Side-chain replacements in a nanobody directed at a Sphingobium thioesterase domain-containing protein

A tryptophan on a β-strand was the most distinctive residue of the site examined on this Sphingobium thioesterase domain-containing protein. Around it lay a phenylalanine, a proline, a valine and several charged residues, notably arginines. The binder was a 122-residue nanobody. All structures were computer models, and all effects on binding were predicted from those models rather than measured.

Target sequence: MSSNRSPDGLTMLARMADAAAARAAVHIARPVHLAACDRLDIRDIGEGVATLEIWPVRQDERAITLSVFATVHPAGGGARLAASGRFTFATSSHQTREYRP

Starting nanobody: QVQLQESGGGLVQAGGSLRLSCAASGRTFSIDQMGWFRQAPGKEREFVAAVDWSDGGTYNADSVKGRFTISRDNAKNTVSLQMNSLKPEDTAVYYCAAEADDDDGSAAELYWGQGTQVTVSS

Predicted complex (target, then binder):
């Protein structure tokens, strides 16, 4: 148990973030980066095909917030919500540069 | 635990209007957002409009912007969709959806209504 992380949990998070980023790129005409994540909840992913629902929450000229829900459909039936999160993507001009090597 | 009940669907001529309503009921819960999706035969379900329950902000899909208006009644946990200038391509089953936390408050759930048919004839 201790040697194995569920690849489904990390894989699901990456899928949710990638899908949200792709949706954000459609709605904002400038490059964006992930600026915030709120209400991220990853449950027991289990087995089955996962579908993602992306729900725009709010948008202004600089940022968009998207809710993403991952529902797993096991072969034996009974779809269940396996993960959710609220992702905010913003333009680079929204942030002050603070890089230090 | 949360039940969503849609109403207001039906048959209307192109250029006409319909108003859909959806009420959330059930045990104690906190709504984060409510909105509408639609699905035409043979197509994927697509987002239509949503309202954020915290600040009342709304968002509409580009395909319905300027024609559809979503509004809420926060006290009654109800969302409405005013659909104007309807086109045959708006024909679909419209599903109410809600993101809500249950009594435990630890995780959001996504709830769906049964759907209501909207048919726009030319």
């Amino acid at each position: 148990m201790s040697s194995n992380r569920s690849p489904d949990g990390l894989t699901m998070l990456a899928r949710m973030a990638d899908a949200a980023a792709a949706r954000a790129a459609v709605h904002i005409a400038r490059p964006v980066h992930l600026a915030a994540c709120d209400r991220l909840d990853i449950r027991d992913i289990g087995e089955g095909v996962a579908t993602l629902e992306i729900w725009p929450v709010r948008q202004d000229e600089r940022a968009i917030t998207l809710s993403v829900f991952a529902t797993v459909h096991p072969a034996g039936g009974g779809a269940r919500l396996a993960a959710s999160g609220r992702f905010t993507f913003a333009t680079s001009s929204h942030q002050t540069r603070e890089y230090r090597p | 635990q949360v039940q969503l009940q849609e109403s207001g669907g039906g048959l209307v001529q192109a250029g006409g209007s319909l108003r859909l309503s959806c009420a959330a009921s059930g045990r104690t819960f906190s709504i984060d957002q409510m909105g509408w999706f639609r699905q035409a035969p043979g197509k994927e379900r697509e987002f239509v409009a949503a309202v954020d329950w915290s600040d009342g902000g709304t968002y509409n899909a580009d395909s319905v912007k300027g024609r559809f208006t979503i509004s809420r009644d926060n006290a009654k946990n109800t969302v409405s969709l005013q659909m104007n200038s309807l086109k045959p391509e708006d024909t679909a089953v419209y599903y109410c959806a809600a993101e809500a936390d249950d009594d435990d408050g630890s995780a959001a759930e996504l709830y769906w209504g049964q759907g209501t048919q909207v048919t726009v004839s030319s």

Residues were numbered sequentially along each chain, not by an antibody convention. Each mutant was made from, and compared with, the current lead, initially the starting nanobody.

1. Q33D replaced the binder's Gln33, in CDR1, which lay against the target's Trp55 and hydrogen-bonded to its Ser67. The replacement was predicted to be detrimental to binding. No reliable pose emerged, but aspartate, being shorter and charged, probably could not reproduce glutamine's fit beside the indole ring.

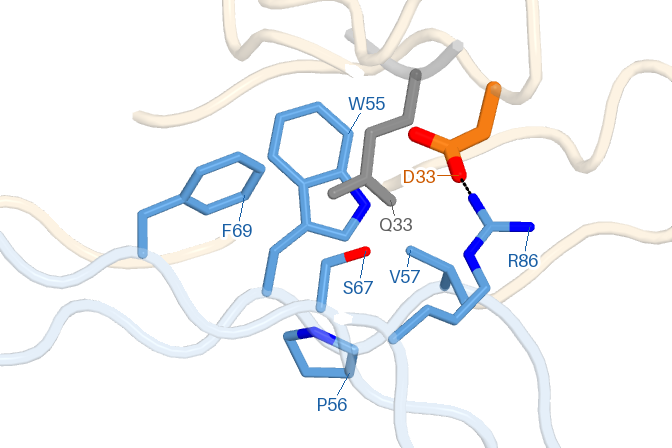
Q33D near the target's Trp55, Ser67 and Phe69, with the old side chain gray, the new one orange and target residues blue. In every panel, a dashed line is a polar contact in that particular model; a bond that most other predictions lack is treated as absent in the text.

2. Q33W put tryptophan in place of the same glutamine, the partner of the target's Trp55 and Ser67. The target was predicted to be engaged far less well than by the current lead. Again the complex could not be modelled with confidence. Since both a smaller and a larger residue had failed, the position seemed to need glutamine's particular reach and neutral amide.

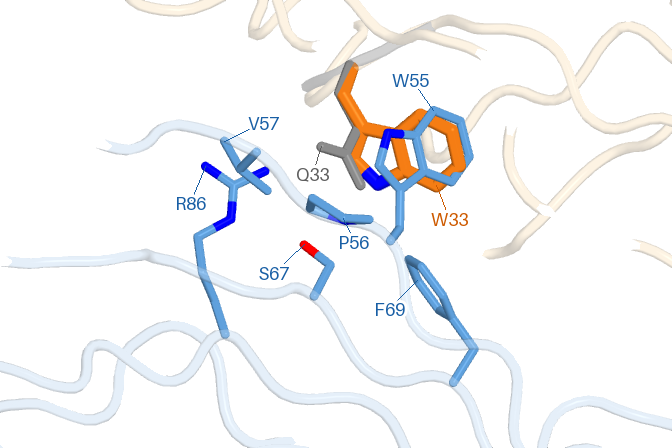
Q33W laid onto the earlier design's pose, beside the target's Trp55, Ser67 and Phe69.

3. L110M altered the binder's Leu110, in CDR3, which rested on the target's Glu53, Trp55 and Phe69. The mutant was predicted to be less able to bind. Its placement was uncertain, though flexible methionine may have filled this aromatic corner less well than compact, branched leucine.

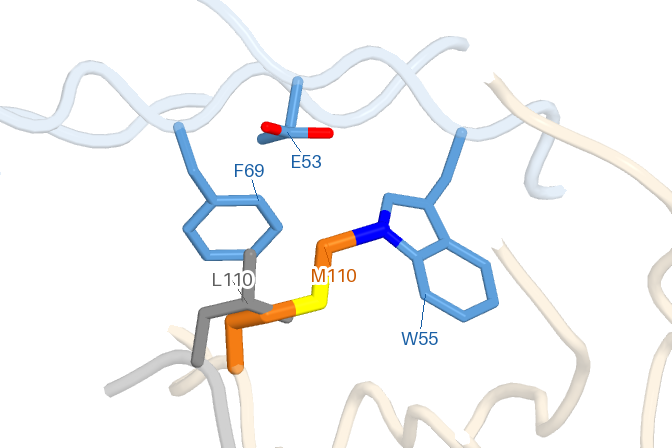
L110M with the target's Glu53, Trp55 and Phe69.

4. A108S added a hydroxyl to the binder's Ala108, in CDR3, whose backbone hydrogen-bonded to the target's Arg43. The nanobody was expected to bind about as tightly as before. Serine retained the bond, as suited a main-chain contact, and the replacement was not kept.

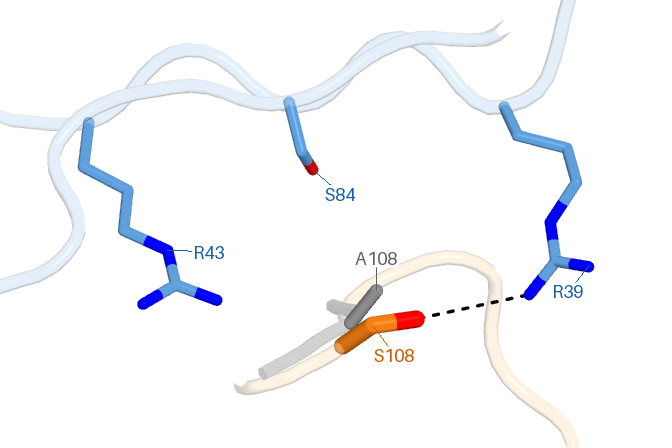
A108S with the target's Arg39, Arg43 and Ser84.

5. D55G removed the side chain of the binder's Asp55, a CDR2 residue with no consistent target contact. The predicted result was a large improvement, and the mutant became the current lead. Glycine made no steady contact either, but other contacts shifted. The binder's Asp32 gained a salt bridge to the target's Arg86, while its Phe37 and Phe47 newly met the target's Glu53 and Trp55, respectively. The binder's Tyr59 left the target's Gln59, and the bond from its Ala108 to Arg43 disappeared. Glycine may have permitted a more favorable CDR2 turn, indirectly reseating the nanobody.

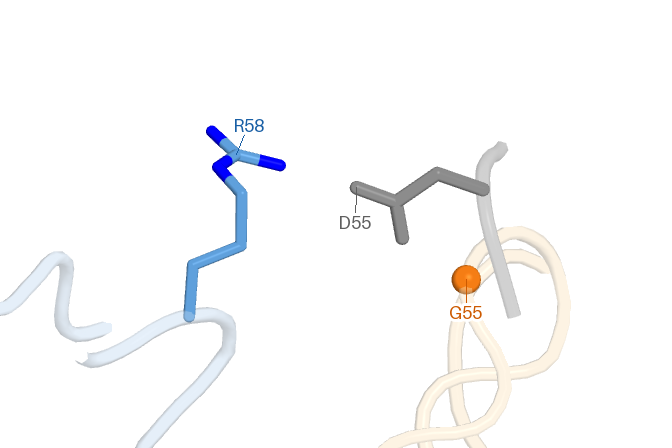
D55G with the target's Arg58.

6. E109G removed the side chain of the binder's Glu109, in CDR3, which formed a salt bridge with the target's Arg43. In the model, this appeared to impair binding severely. No dependable pose was obtained. Loss of the charge pair was a likely cause, although glycine could also have loosened the loop.

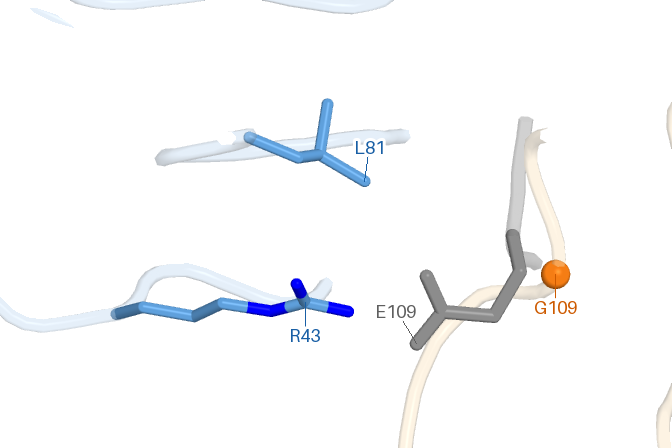
E109G laid onto the earlier design's pose, near the target's Arg43 and Leu81.

7. S54R replaced the binder's Ser54, in CDR2, which had no regular partner on the target. It was predicted to be harmful to binding. Arginine found no partner either, so contacts did not explain the result; added positive charge may simply have suited an arginine-rich site poorly.

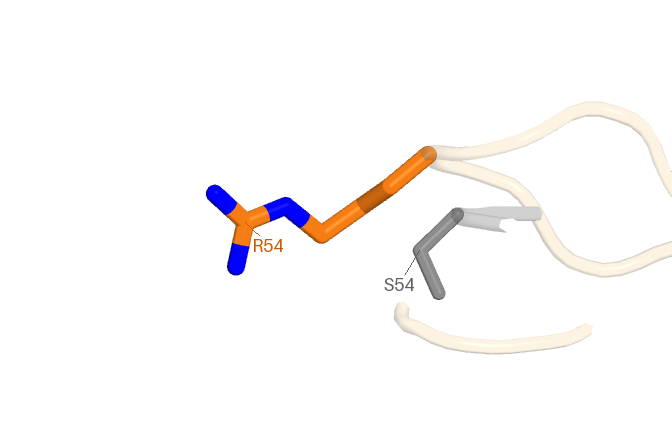
S54R, with no target residue close enough to be drawn.

8. A97S changed the binder's Ala97, at the base of CDR3, whose methyl group sat against the target's Trp55. Predicted engagement of the target was far poorer than with the current lead. Serine still touched the ring, but the binder's Glu99 lost its hydrogen bond to it. A hydroxyl was probably costly to bury at this nonpolar contact.

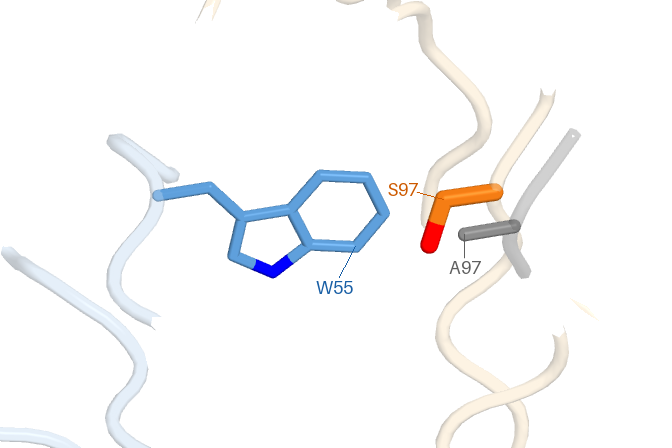
A97S against the target's Trp55.

9. E99T shortened the binder's Glu99, in CDR3, which hydrogen-bonded to the target's Trp55 and Ser67, packed against Trp55 and Phe69, and paired with Arg86. The mutant was predicted to be about equally able to bind, and was not adopted. Threonine preserved only the packing. The binder also lost the contacts of its Asp32 with the target's Arg39 and of its Phe47 with Trp55. Covering the aromatic rings apparently mattered more here than forming polar bonds.

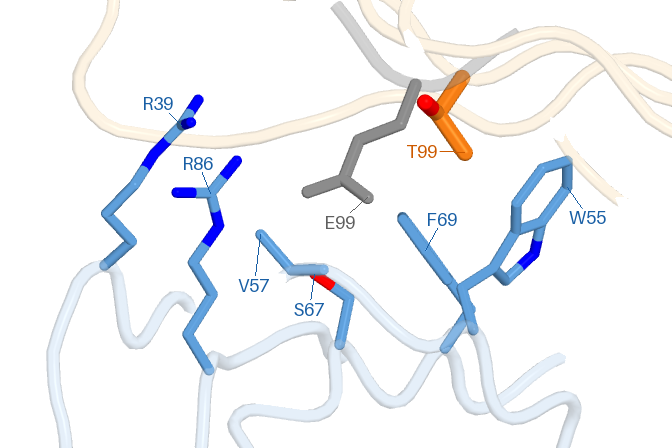
E99T with the target's Trp55, Ser67, Phe69 and Arg86.

10. D32E lengthened the binder's Asp32, in CDR1, which formed salt bridges with the target's Arg39 and Arg86. The nanobody was expected to bind less tightly. Glutamate only grazed the arginines, and the target's Trp55 lost both its packing with the binder's Phe47 and its hydrogen bond with Glu99. Because the charge was unchanged, the extra methylene presumably misplaced the carboxylate.

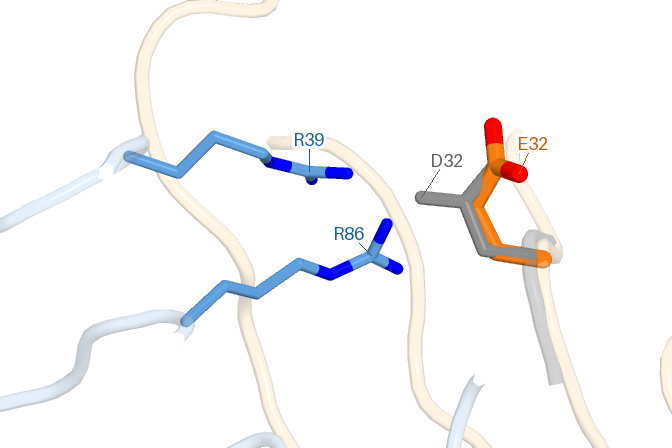
D32E with the target's Arg39 and Arg86.

11. D52T replaced the binder's Asp52, in CDR2, which by then only brushed the target's Val57. The prediction was an improvement, and this mutant became the current lead. Threonine touched the valine just as lightly, and the binder's Asp32 lost its salt bridge to the target's Arg39. The contacts thus did not account for the gain, though a neutral residue may have sat more comfortably near valine.

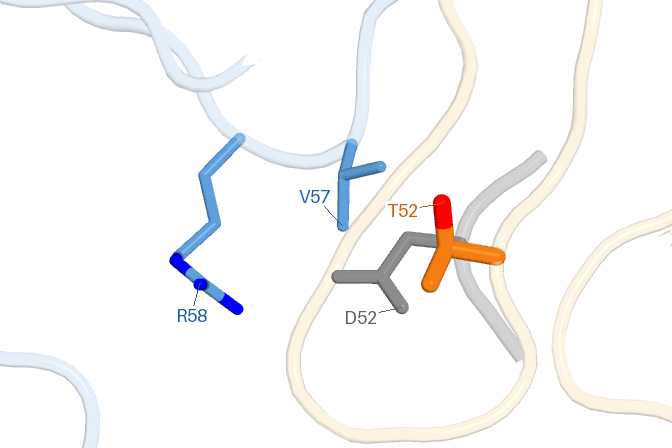
D52T with the target's Val57 and Arg58.

12. E109D shortened the binder's Glu109, the salt-bridge partner of the target's Arg43. Modelled binding appeared essentially unaffected, and glutamate was retained. Aspartate maintained the bridge, while the binder's Gln33 gained contact with the target's Val57. Set beside E109G, this suggested that the charge mattered more than side-chain length.

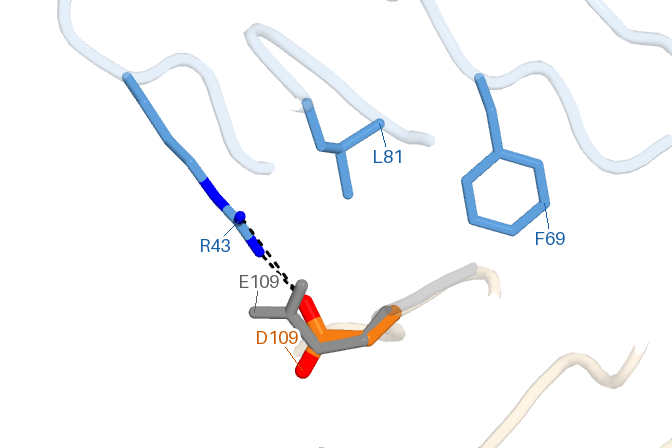
E109D with the target's Arg43, Phe69 and Leu81.

13. Y59R replaced the binder's Tyr59, in CDR2, which lay along the target's Pro56, Val57 and Arg58 and hydrogen-bonded to the Val57 backbone. It was predicted to be roughly neutral for binding and was not carried forward. Arginine bonded to the backbone of the target's Pro56 and Val57, and packed on both and on Gln59. The binder's Asp32 regained the target's Arg39, while its Gln33 lost a bond to the Pro56 backbone. Either long, hydrogen-bonding side chain seemed able to follow this strand.

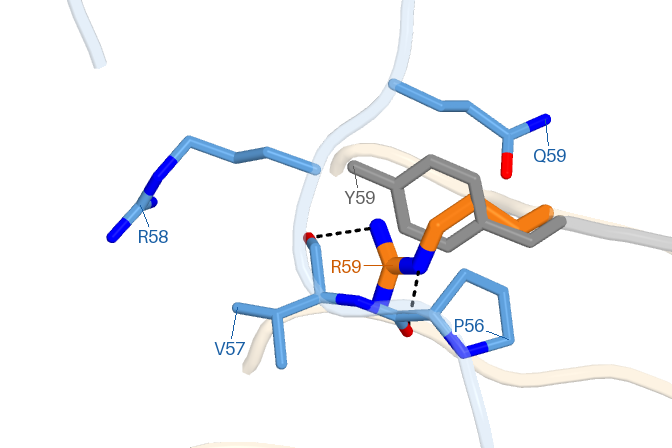
Y59R along the target's Pro56, Val57, Arg58 and Gln59.

14. L110Y enlarged the binder's Leu110, which in the current lead packed against the target's Phe69. The target was predicted to be engaged less well. Tyrosine contacted the target's Phe69, Leu81 and Ser84 and hydrogen-bonded to Ser67. The binder's Gln33 gained a bond to the target's Trp55 and, like Thr52, packed on Val57. However, the binder's Glu99 lost its hold on Trp55, and its Tyr59 no longer bonded to the Val57 backbone. The ring probably won its contacts by disturbing others, reinforcing the preference for leucine's shape suggested by L110M.

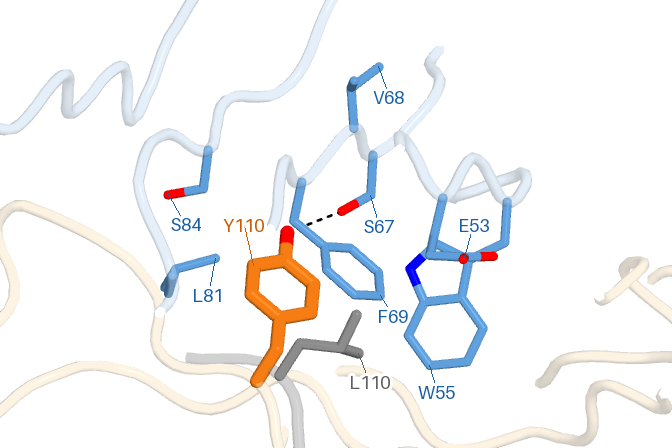
L110Y with the target's Trp55, Ser67, Phe69, Leu81 and Ser84.

15. G35S added a side chain to the binder's Gly35, at the end of CDR1, which only skimmed the target's Trp55. The mutant was predicted to be far less able to bind. Serine's contact was equally marginal. The binder's Arg45 gained a salt bridge to the target's Glu53, and its Ala108 a backbone bond to Arg43, but its Ala50 left Trp55 and its Tyr59 lost the bond to Val57. Glycine had probably left room that the indole needed.

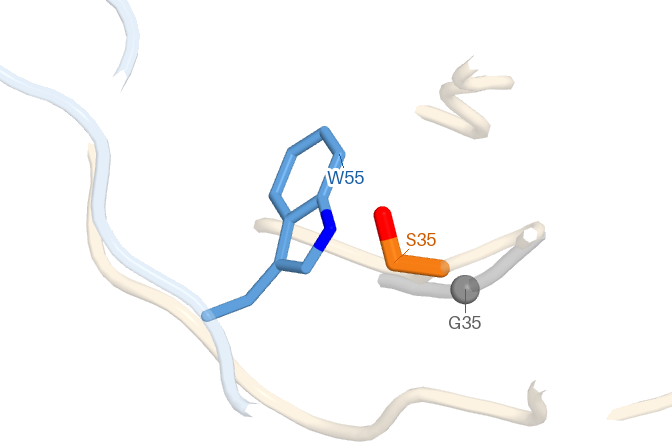
G35S beside the target's Trp55.

16. S106N replaced the binder's Ser106, in CDR3, which made only glancing contact with the target's Arg39. The nanobody was expected to bind about as tightly, and the replacement was not kept. Asparagine remained just as peripheral, which likely explained the tolerance.

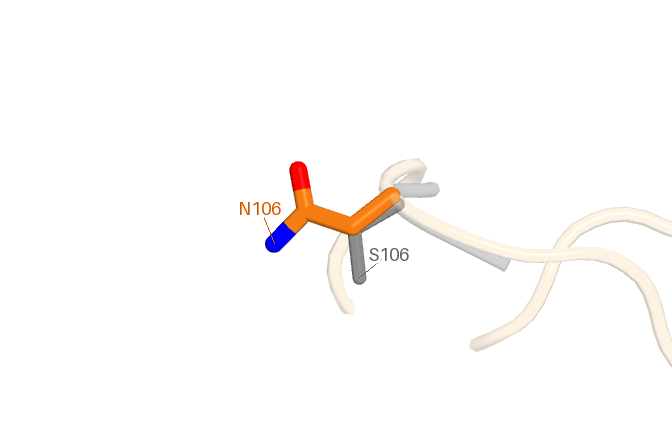
S106N, with no target residue near enough to be shown.

The best design overall was D52T/D55G. Its interface was modelled with confidence, and it was predicted to bind far better than the starting nanobody.

Final nanobody: QVQLQESGGGLVQAGGSLRLSCAASGRTFSIDQMGWFRQAPGKEREFVAAVTWSGGGTYNADSVKGRFTISRDNAKNTVSLQMNSLKPEDTAVYYCAAEADDDDGSAAELYWGQGTQVTVSS

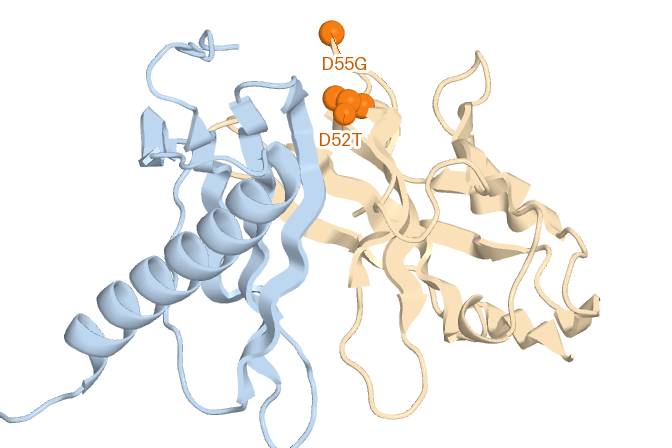
The whole final complex, with the target pale blue, the binder pale orange and the side chains that differ from the start as orange spheres.

The predictions favored a binder that closely enclosed the target's Trp55, using Gln33, Phe37, Phe47, Ala50 and Ala97, with Gly35 leaving space. The phenylalanines and Ala50 were never varied, so their importance rested on contacts alone. The target's Phe69 was best met by leucine at binder position 110, while position 99 accepted glutamate or threonine. Tyrosine or arginine at binder position 59 suited the strand around the target's Pro56 and Val57.

The target's arginines favored well-placed acids: aspartate at binder position 32 for Arg86, and either acid at 109 for Arg43, with the untested Asp101 pairing with Arg39. In CDR2, glycine at 55 and threonine at 52 were preferred to aspartates that made little or no contact. The predictions argued against hydroxyls at binder positions 35 and 97, charge or bulk at 33, a longer side chain at 32 or 110, arginine at 54, and removal of the acid at 109.